The site on this DUF3630 family protein from Flavobacteriales posed a mixed chemical problem. Its helices presented many carboxylates and a few basic side chains, while a helix end and the adjoining loop offered exposed backbone and some hydrophobic surface. Covering polar groups strips away their water, so a binder generally has to offer them new partners.

Target sequence: MEINEQELTFNIPHDMHEEDWRDLIETFKILPNWKGIEPDGSNYWFGKEDDNIYIKAHITYSGLVIEGNMPDPIWARWILEFIEKATESLGFEVESIYHK

Starting nanobody (VHH): EVQLVESGGGLVQPGGSLRLSCAASGVTSGPSIMGWFRQAPGKGREFVATHRISSEGSRTNYADSVKGRFTISRDNAGNSVYLQMNSLRAEDTAVYYCLFRQRLEEPPSYLVHYWGQGTQVTVSS

Backbone model:
């Protein structure tokens, strides 16, 4: 199974209120294979950066970036679940931001 | 025990209007989201509209496909939510589900999500 570098940016702004961030963090914990939060605030799934397979989420001025090394089918399913759960938890439509 | 009771679905012609209602019972007071998601046959559940009550006031959000046609409102107690659907189109045909979502601050804090059983909206000539 091929492992590829993966990256998407979402319309979750860096300046959300504290209550919104708390809701998002609780959402991260229920997504498959959550591995915890690093001191820099990044959340991980499946593994950490020194592992072969991992997903990492961190915030930027452009939005929430979710990246990692993952097989395409597993990545696609996990991302769909993230979108669904985050939309339900945050109460607005979460979607990826395209950069051409 | 939380219960959501939905009403107001039905059959309507294109261009028509419907008003959906959802009443929550057994809920605790505090910040919460109430809103509507819908599911057409063979498709996933999609976001329609939400009304959030938080410590900073209230906010509404709409899916792009319904902006300008649908209006969400919530009663003063925050236990009931309404969706006024105007200018209905065939693509609005779906089962509409009410959501009540709240973060409980019991150690540890956690999110609760409650869904209604759904009310059918059918837009057909």

All structures and binding effects here came from computed models, with nothing measured. Numbering runs sequentially along each chain rather than by an antibody scheme. Every mutation was made in the current lead, initially the starting nanobody.

## Trial 1: Leu99 and Arg103

Taken together, Leu99→Lys and Arg103→Tyr in CDR3 were predicted to disfavor binding strongly. No reliable pose emerged. The pair removed a salt bridge to target Asp23 and put a charge where leucine had grazed target Glu88, and either could have been responsible.

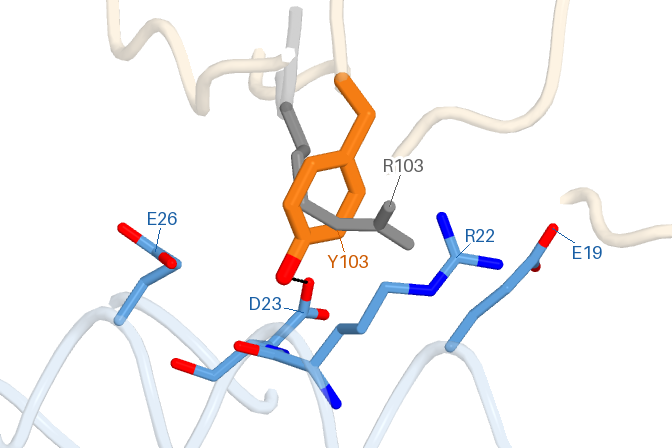
Arg103→Tyr near target Arg22 and Asp23, with the old side chain gray, the new one orange and target residues blue. The close-ups each come from a single predicted structure, whose polar contacts are dashed; a bond that most other predictions lack is treated as absent in the text.

## Trial 2: Arg101

Predicted affinity after Arg101→Leu stood far below that of the current lead. This CDR3 arginine had paired with target Asp23 and hydrogen-bonded to the target's Ser89 backbone. A leucine side chain can do neither, and the variant could not be placed confidently.

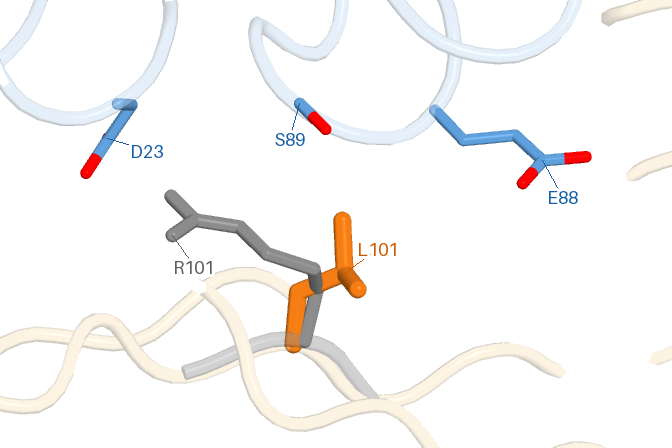
Arg101→Leu, overlaid on the earlier pose, near target Asp23, Glu88 and Ser89.

## Trial 3: Arg101 again

As a result of Arg101→Ser, modelled affinity was gained, and the mutation was kept. Serine gave up the bridge to target Asp23 but hydrogen-bonded to the target's Glu88 backbone. The bridge was therefore dispensable, suggesting that leucine's problem had been its shape or lack of polarity.

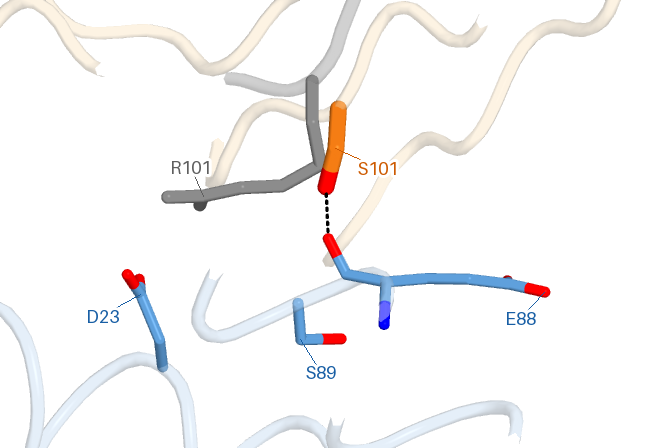
Arg101→Ser near target Asp23, Glu88 and Ser89.

## Trial 4: Arg59

Taken on its own, Arg59→Gly in CDR2 appeared to weaken predicted binding greatly. Its salt bridge to target Asp20 vanished, and glycine made no lasting contact. That charge pair probably mattered, though glycine may also have loosened the backbone.

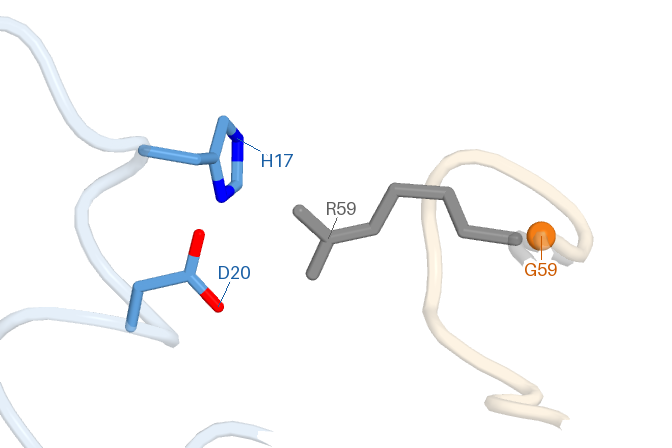
Arg59→Gly near target His17 and Asp20.

## Trial 5: Ile33 and Thr50

Computed affinity after Ile33→Asn and Thr50→Gln stood below the current lead's. In CDR1, position 33 traded packing against target Leu90 and Gly91 for hydrogen bonds to the target backbone at Glu88 and Ser89. Gln50 kept threonine's contacts with target Gly91. The added bonds may not have repaid the lost hydrophobic contact.

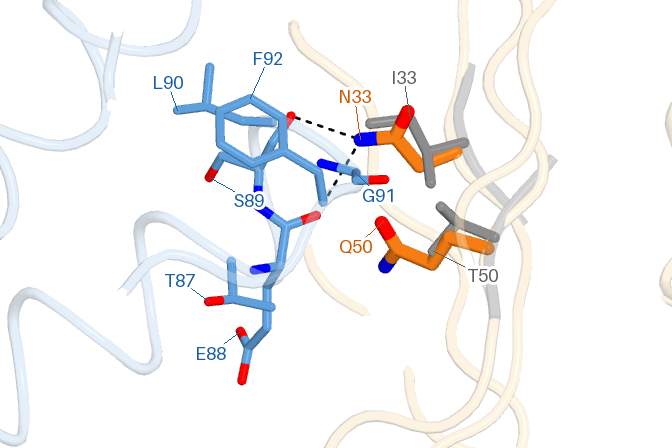
Ile33→Asn and Thr50→Gln along target Thr87 to Phe92.

## Trial 6: Ile33 and Ser109

With Ile33→Thr and Ser109→Asn, much of the predicted affinity was lost. Ile33 had rested on target Leu90 and Gly91, whereas Ser109 only brushed target Glu26. That made position 33 the likelier cause, but there was no dependable pose to check.

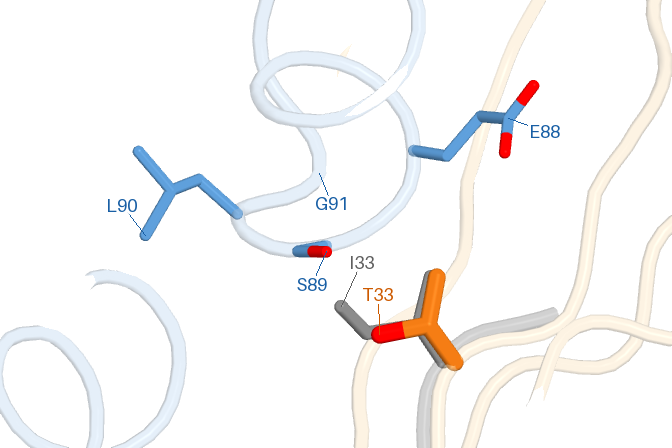
Ile33→Thr beside target Glu88 to Gly91.

## Trial 7: Ser55 and His113

Together, Ser55→Thr and His113→Phe were predicted to favor binding, and both were carried forward. In CDR2, Thr55 kept the hydrogen bonds to target Glu19 and added packing against it. In CDR3, Phe113 gave up hydrogen bonds to target Glu88 and Ser89 but lay across both, reaching target Ile30 and Lys85 too. Broader packing at either position could explain the gain.

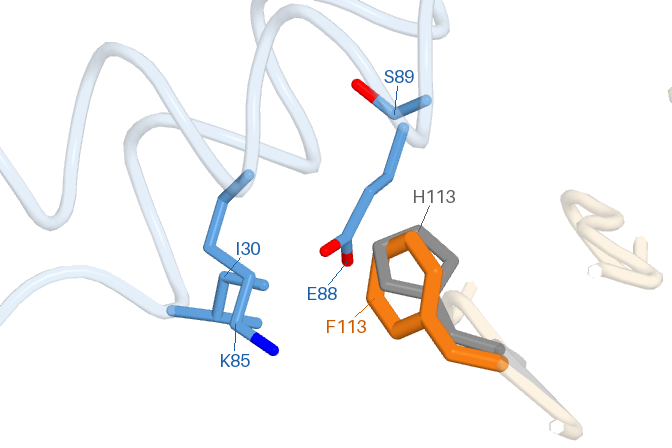
His113→Phe among target Ile30, Lys85, Glu88 and Ser89.

## Trial 8: Arg52 and Leu111

Expected affinity after Arg52→Met and Leu111→Phe fell far below the current lead's, with no convincing pose. Methionine could not replace the CDR2 arginine's salt bridges to target Asp20 and Asp23. Phenylalanine may also have crowded leucine's place against target Glu26, Thr27 and Ser89.

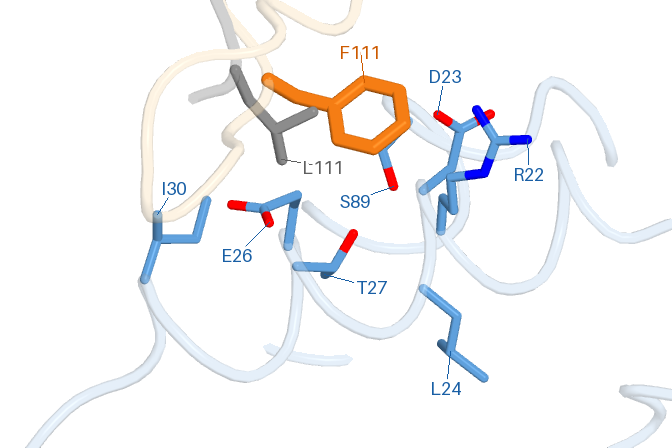
Leu111→Phe, overlaid on the earlier pose, near target Glu26, Thr27 and Ser89.

## Trial 9: Arg52 and Glu105

As a result of Arg52→Lys and Glu105→Arg, predicted affinity was neither clearly gained nor lost, so the current lead stayed. Lys52 still bridged target Asp20 and Asp23 but missed arginine's bond to the target's Leu90 backbone. Position 105 switched salt-bridge partners from target Arg22 to Glu19, which lost a hydrogen bond to binder Thr55.

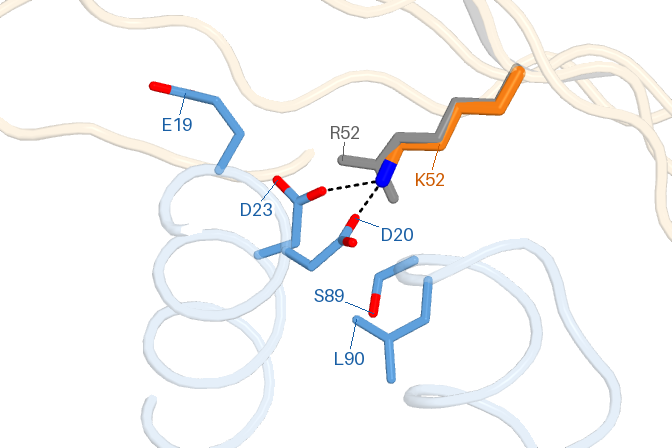
Arg52→Lys near target Asp20, Asp23 and Leu90.

## Trial 10: Arg52 and Arg103

As a pair, Arg52→His and Arg103→Lys were computed to disfavor binding sharply, and the pose was uncertain. Both arginines had paired with target Asp23. Histidine, short and mostly neutral, probably suited those acidic surroundings poorly, though Lys103 may have contributed.

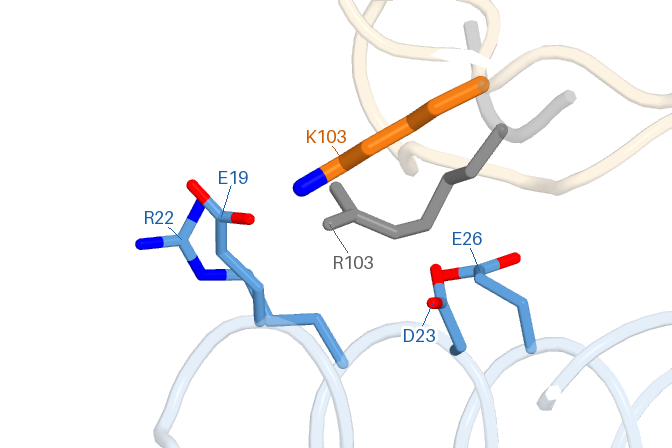
Arg103→Lys, overlaid on the earlier pose, near target Arg22, Asp23 and Glu26.

## Trial 11: Glu56 and Glu105

Modelled affinity after Glu56→Asp and Glu105→Tyr stood below the current lead's. The shorter Asp56 lost the hydrogen bond to target His17, and Tyr105 offered no stable replacement for the salt bridge to target Arg22. Either loss could have mattered.

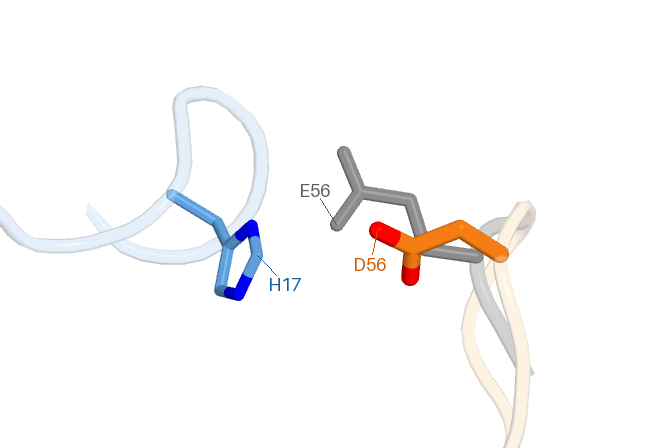
Glu56→Asp beside target His17.

## Trial 12: Ser109 and Phe113

Following Ser109→Arg and Phe113→Leu, predicted affinity dropped steeply, and no trustworthy complex emerged. Arginine may have been too bulky where serine touched target Glu26, or leucine may have covered the patch around target Ile30 and Lys85 less well than the ring.

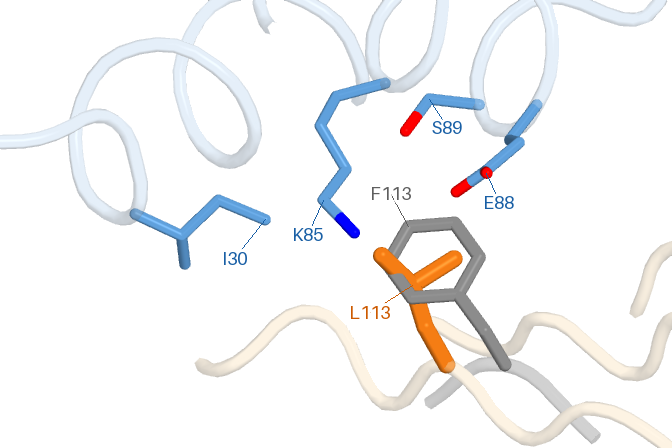
Phe113→Leu among target Ile30, Lys85, Glu88 and Ser89.

## Trial 13: Leu99

On its own, Leu99→Gly was predicted to disfavor binding. Leucine's packing against target Glu88 disappeared, as did that of framework Phe37. The leucine thus seemed to support its neighbor as well as touch the target.

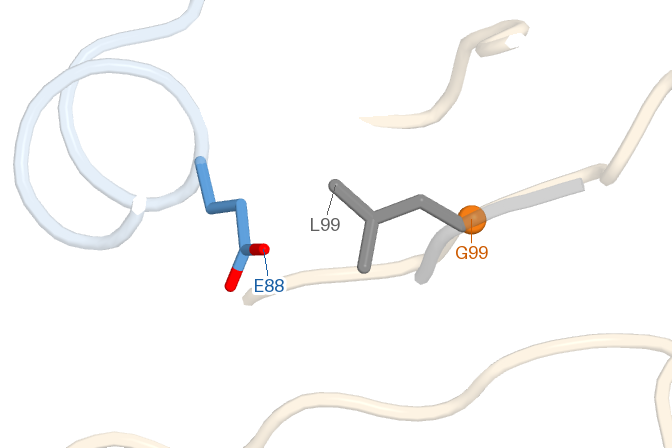
Leu99→Gly beside target Glu88.

## Trial 14: Ile33 and Thr55

Computed affinity after Ile33→Trp and Thr55→Ala stood far below the current lead's. Trp33 still touched target Gly91 but exchanged Leu90 for Ser89, while Ala55 lost its hydrogen bonds and packing with target Glu19. Their effects could not be separated.

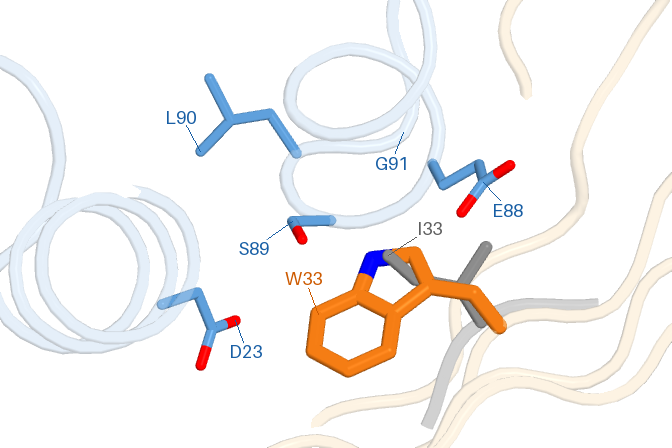
Ile33→Trp near target Ser89, Leu90 and Gly91.

## Trial 15: Ile33 and Arg59

As a result of Ile33→Tyr and Arg59→Lys, much expected affinity was lost, and the binding mode was unresolved. Tyrosine may have been too large beside target Leu90 and Gly91, or lysine may not have reproduced arginine's hold on target Asp20.

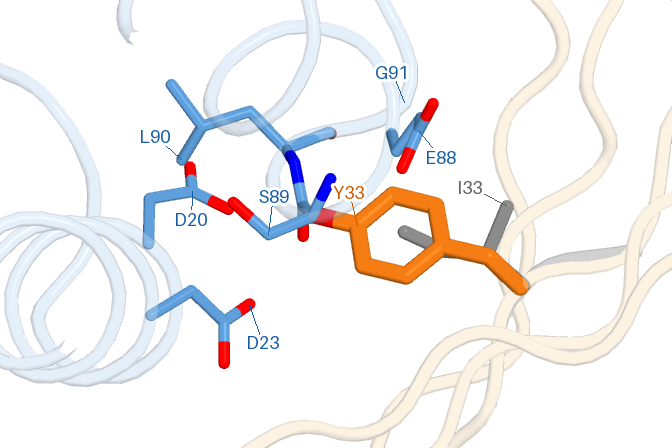
Ile33→Tyr, overlaid on the earlier pose, near target Leu90 and Gly91.

## Trial 16: Arg52 and Ser54

Taken together, Arg52→Lys and Ser54→Gln appeared to favor modelled binding, and both joined the current lead. Lys52 kept the bridges to target Asp20 and Asp23 and the bond to the target's Leu90 backbone, and now packed against that leucine. Where serine had skimmed target Glu19, Gln54 hydrogen-bonded to target Asp20. Binder Arg59 also gained a bond to the target's Leu90 backbone, suggesting a tighter CDR2 network.

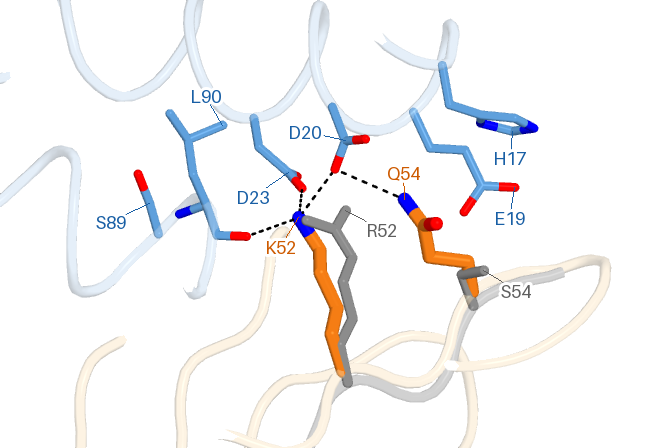
Arg52→Lys and Ser54→Gln near target Glu19, Asp20, Asp23 and Leu90.

## Trial 17: Gln54 and Phe113

Predicted affinity after Gln54→Ser and Phe113→Arg stood below the current lead's. Ser54 lost the bond to target Asp20, and binder Lys52 let go of target Leu90. Arg113 gained a salt bridge to target Glu88 but no longer reached target Ile30. The new charge pair apparently did not cover those losses.

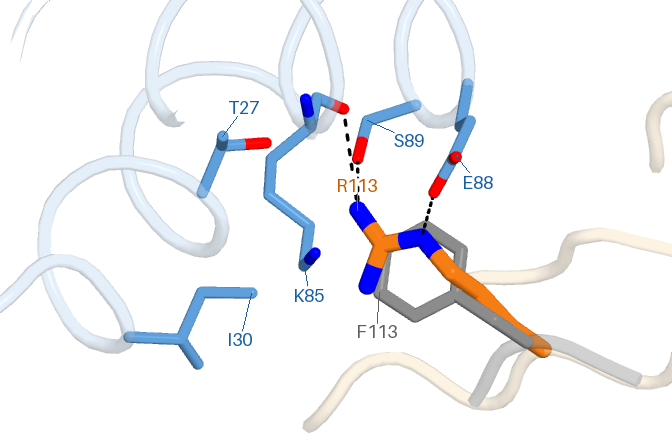
Phe113→Arg among target Ile30, Lys85, Glu88 and Ser89.

## Trial 18: Tyr110

With Tyr110→Phe, computed affinity was essentially unchanged, and the current lead kept its tyrosine. Either ring made only glancing contact with target Glu26, so this CDR3 hydroxyl probably contributed little.

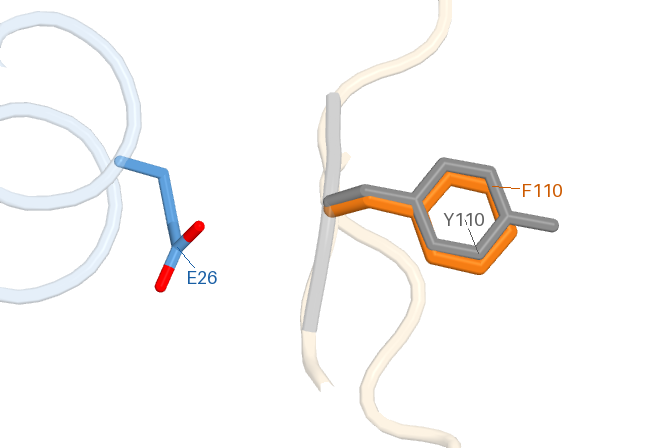
Tyr110→Phe beside target Glu26.

## Trial 19: Thr55 and Phe113

In combination, Thr55→Asn and Phe113→His were predicted to disfavor binding. Asn55 kept the backbone hydrogen bond to target Glu19 but lost the side-chain one. His113 touched target Glu88 and Ser89 without reaching Ile30 or Lys85, and binder Lys52 stopped packing against target Leu90. Either mutation could have caused the decline.

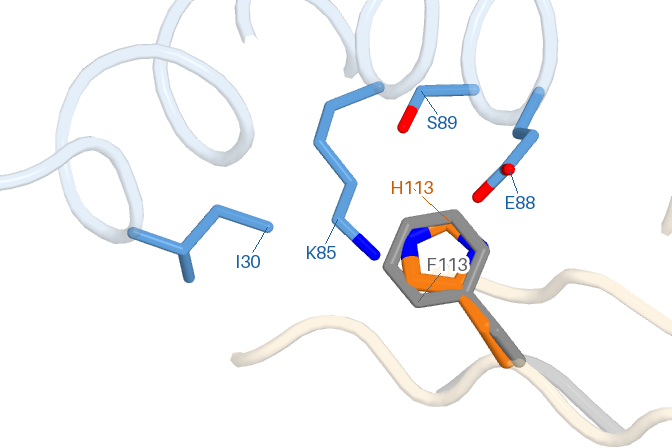
Phe113→His among target Ile30, Lys85, Glu88 and Ser89.

## What this target wants

The best design came from trial 16 and carried Arg52→Lys, Ser54→Gln, Ser55→Thr, Arg101→Ser and His113→Phe. It had a confidently modelled interface and was predicted to bind far better than the start.

Final sequence: EVQLVESGGGLVQPGGSLRLSCAASGVTSGPSIMGWFRQAPGKGREFVATHKIQTEGSRTNYADSVKGRFTISRDNAGNSVYLQMNSLRAEDTAVYYCLFSQRLEEPPSYLVFYWGQGTQVTVSS

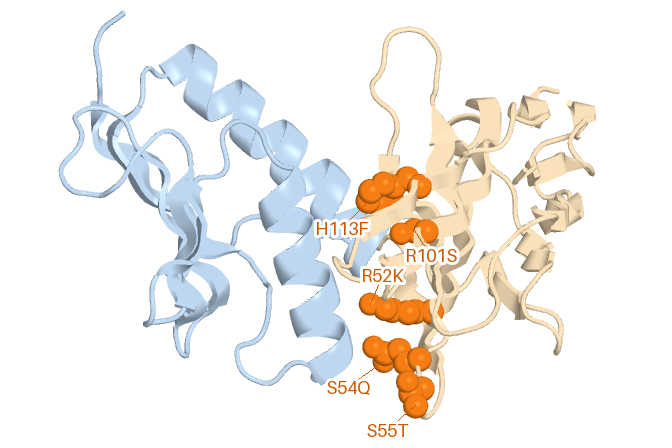
The final complex, with the target pale blue, the binder pale orange and side chains that differ from the start as orange spheres.

Against the target's Glu19, Asp20 and Asp23, the predictions favored positive charges at binder positions 52, 59 and 103, supported by hydrogen bonds from Gln54 and Thr55. Around target Lys85 to Gly91, they favored hydrophobic packing from binder Ile33, Leu99 and Phe113, whose ring also reached target Ile30, and a small polar serine at 101. Framework Phe37, Phe47 and Trp115 added packing but were never varied.

The clearest things to avoid, since they were tested singly, were glycine at 59 or 99 and leucine at 101. Paired mutations argued more tentatively against neutral residues at 52, polar or bulky aromatic ones at 33, and replacing Phe113. Overall, the predictions favored polar contacts that kept the packing intact over those gained at its expense.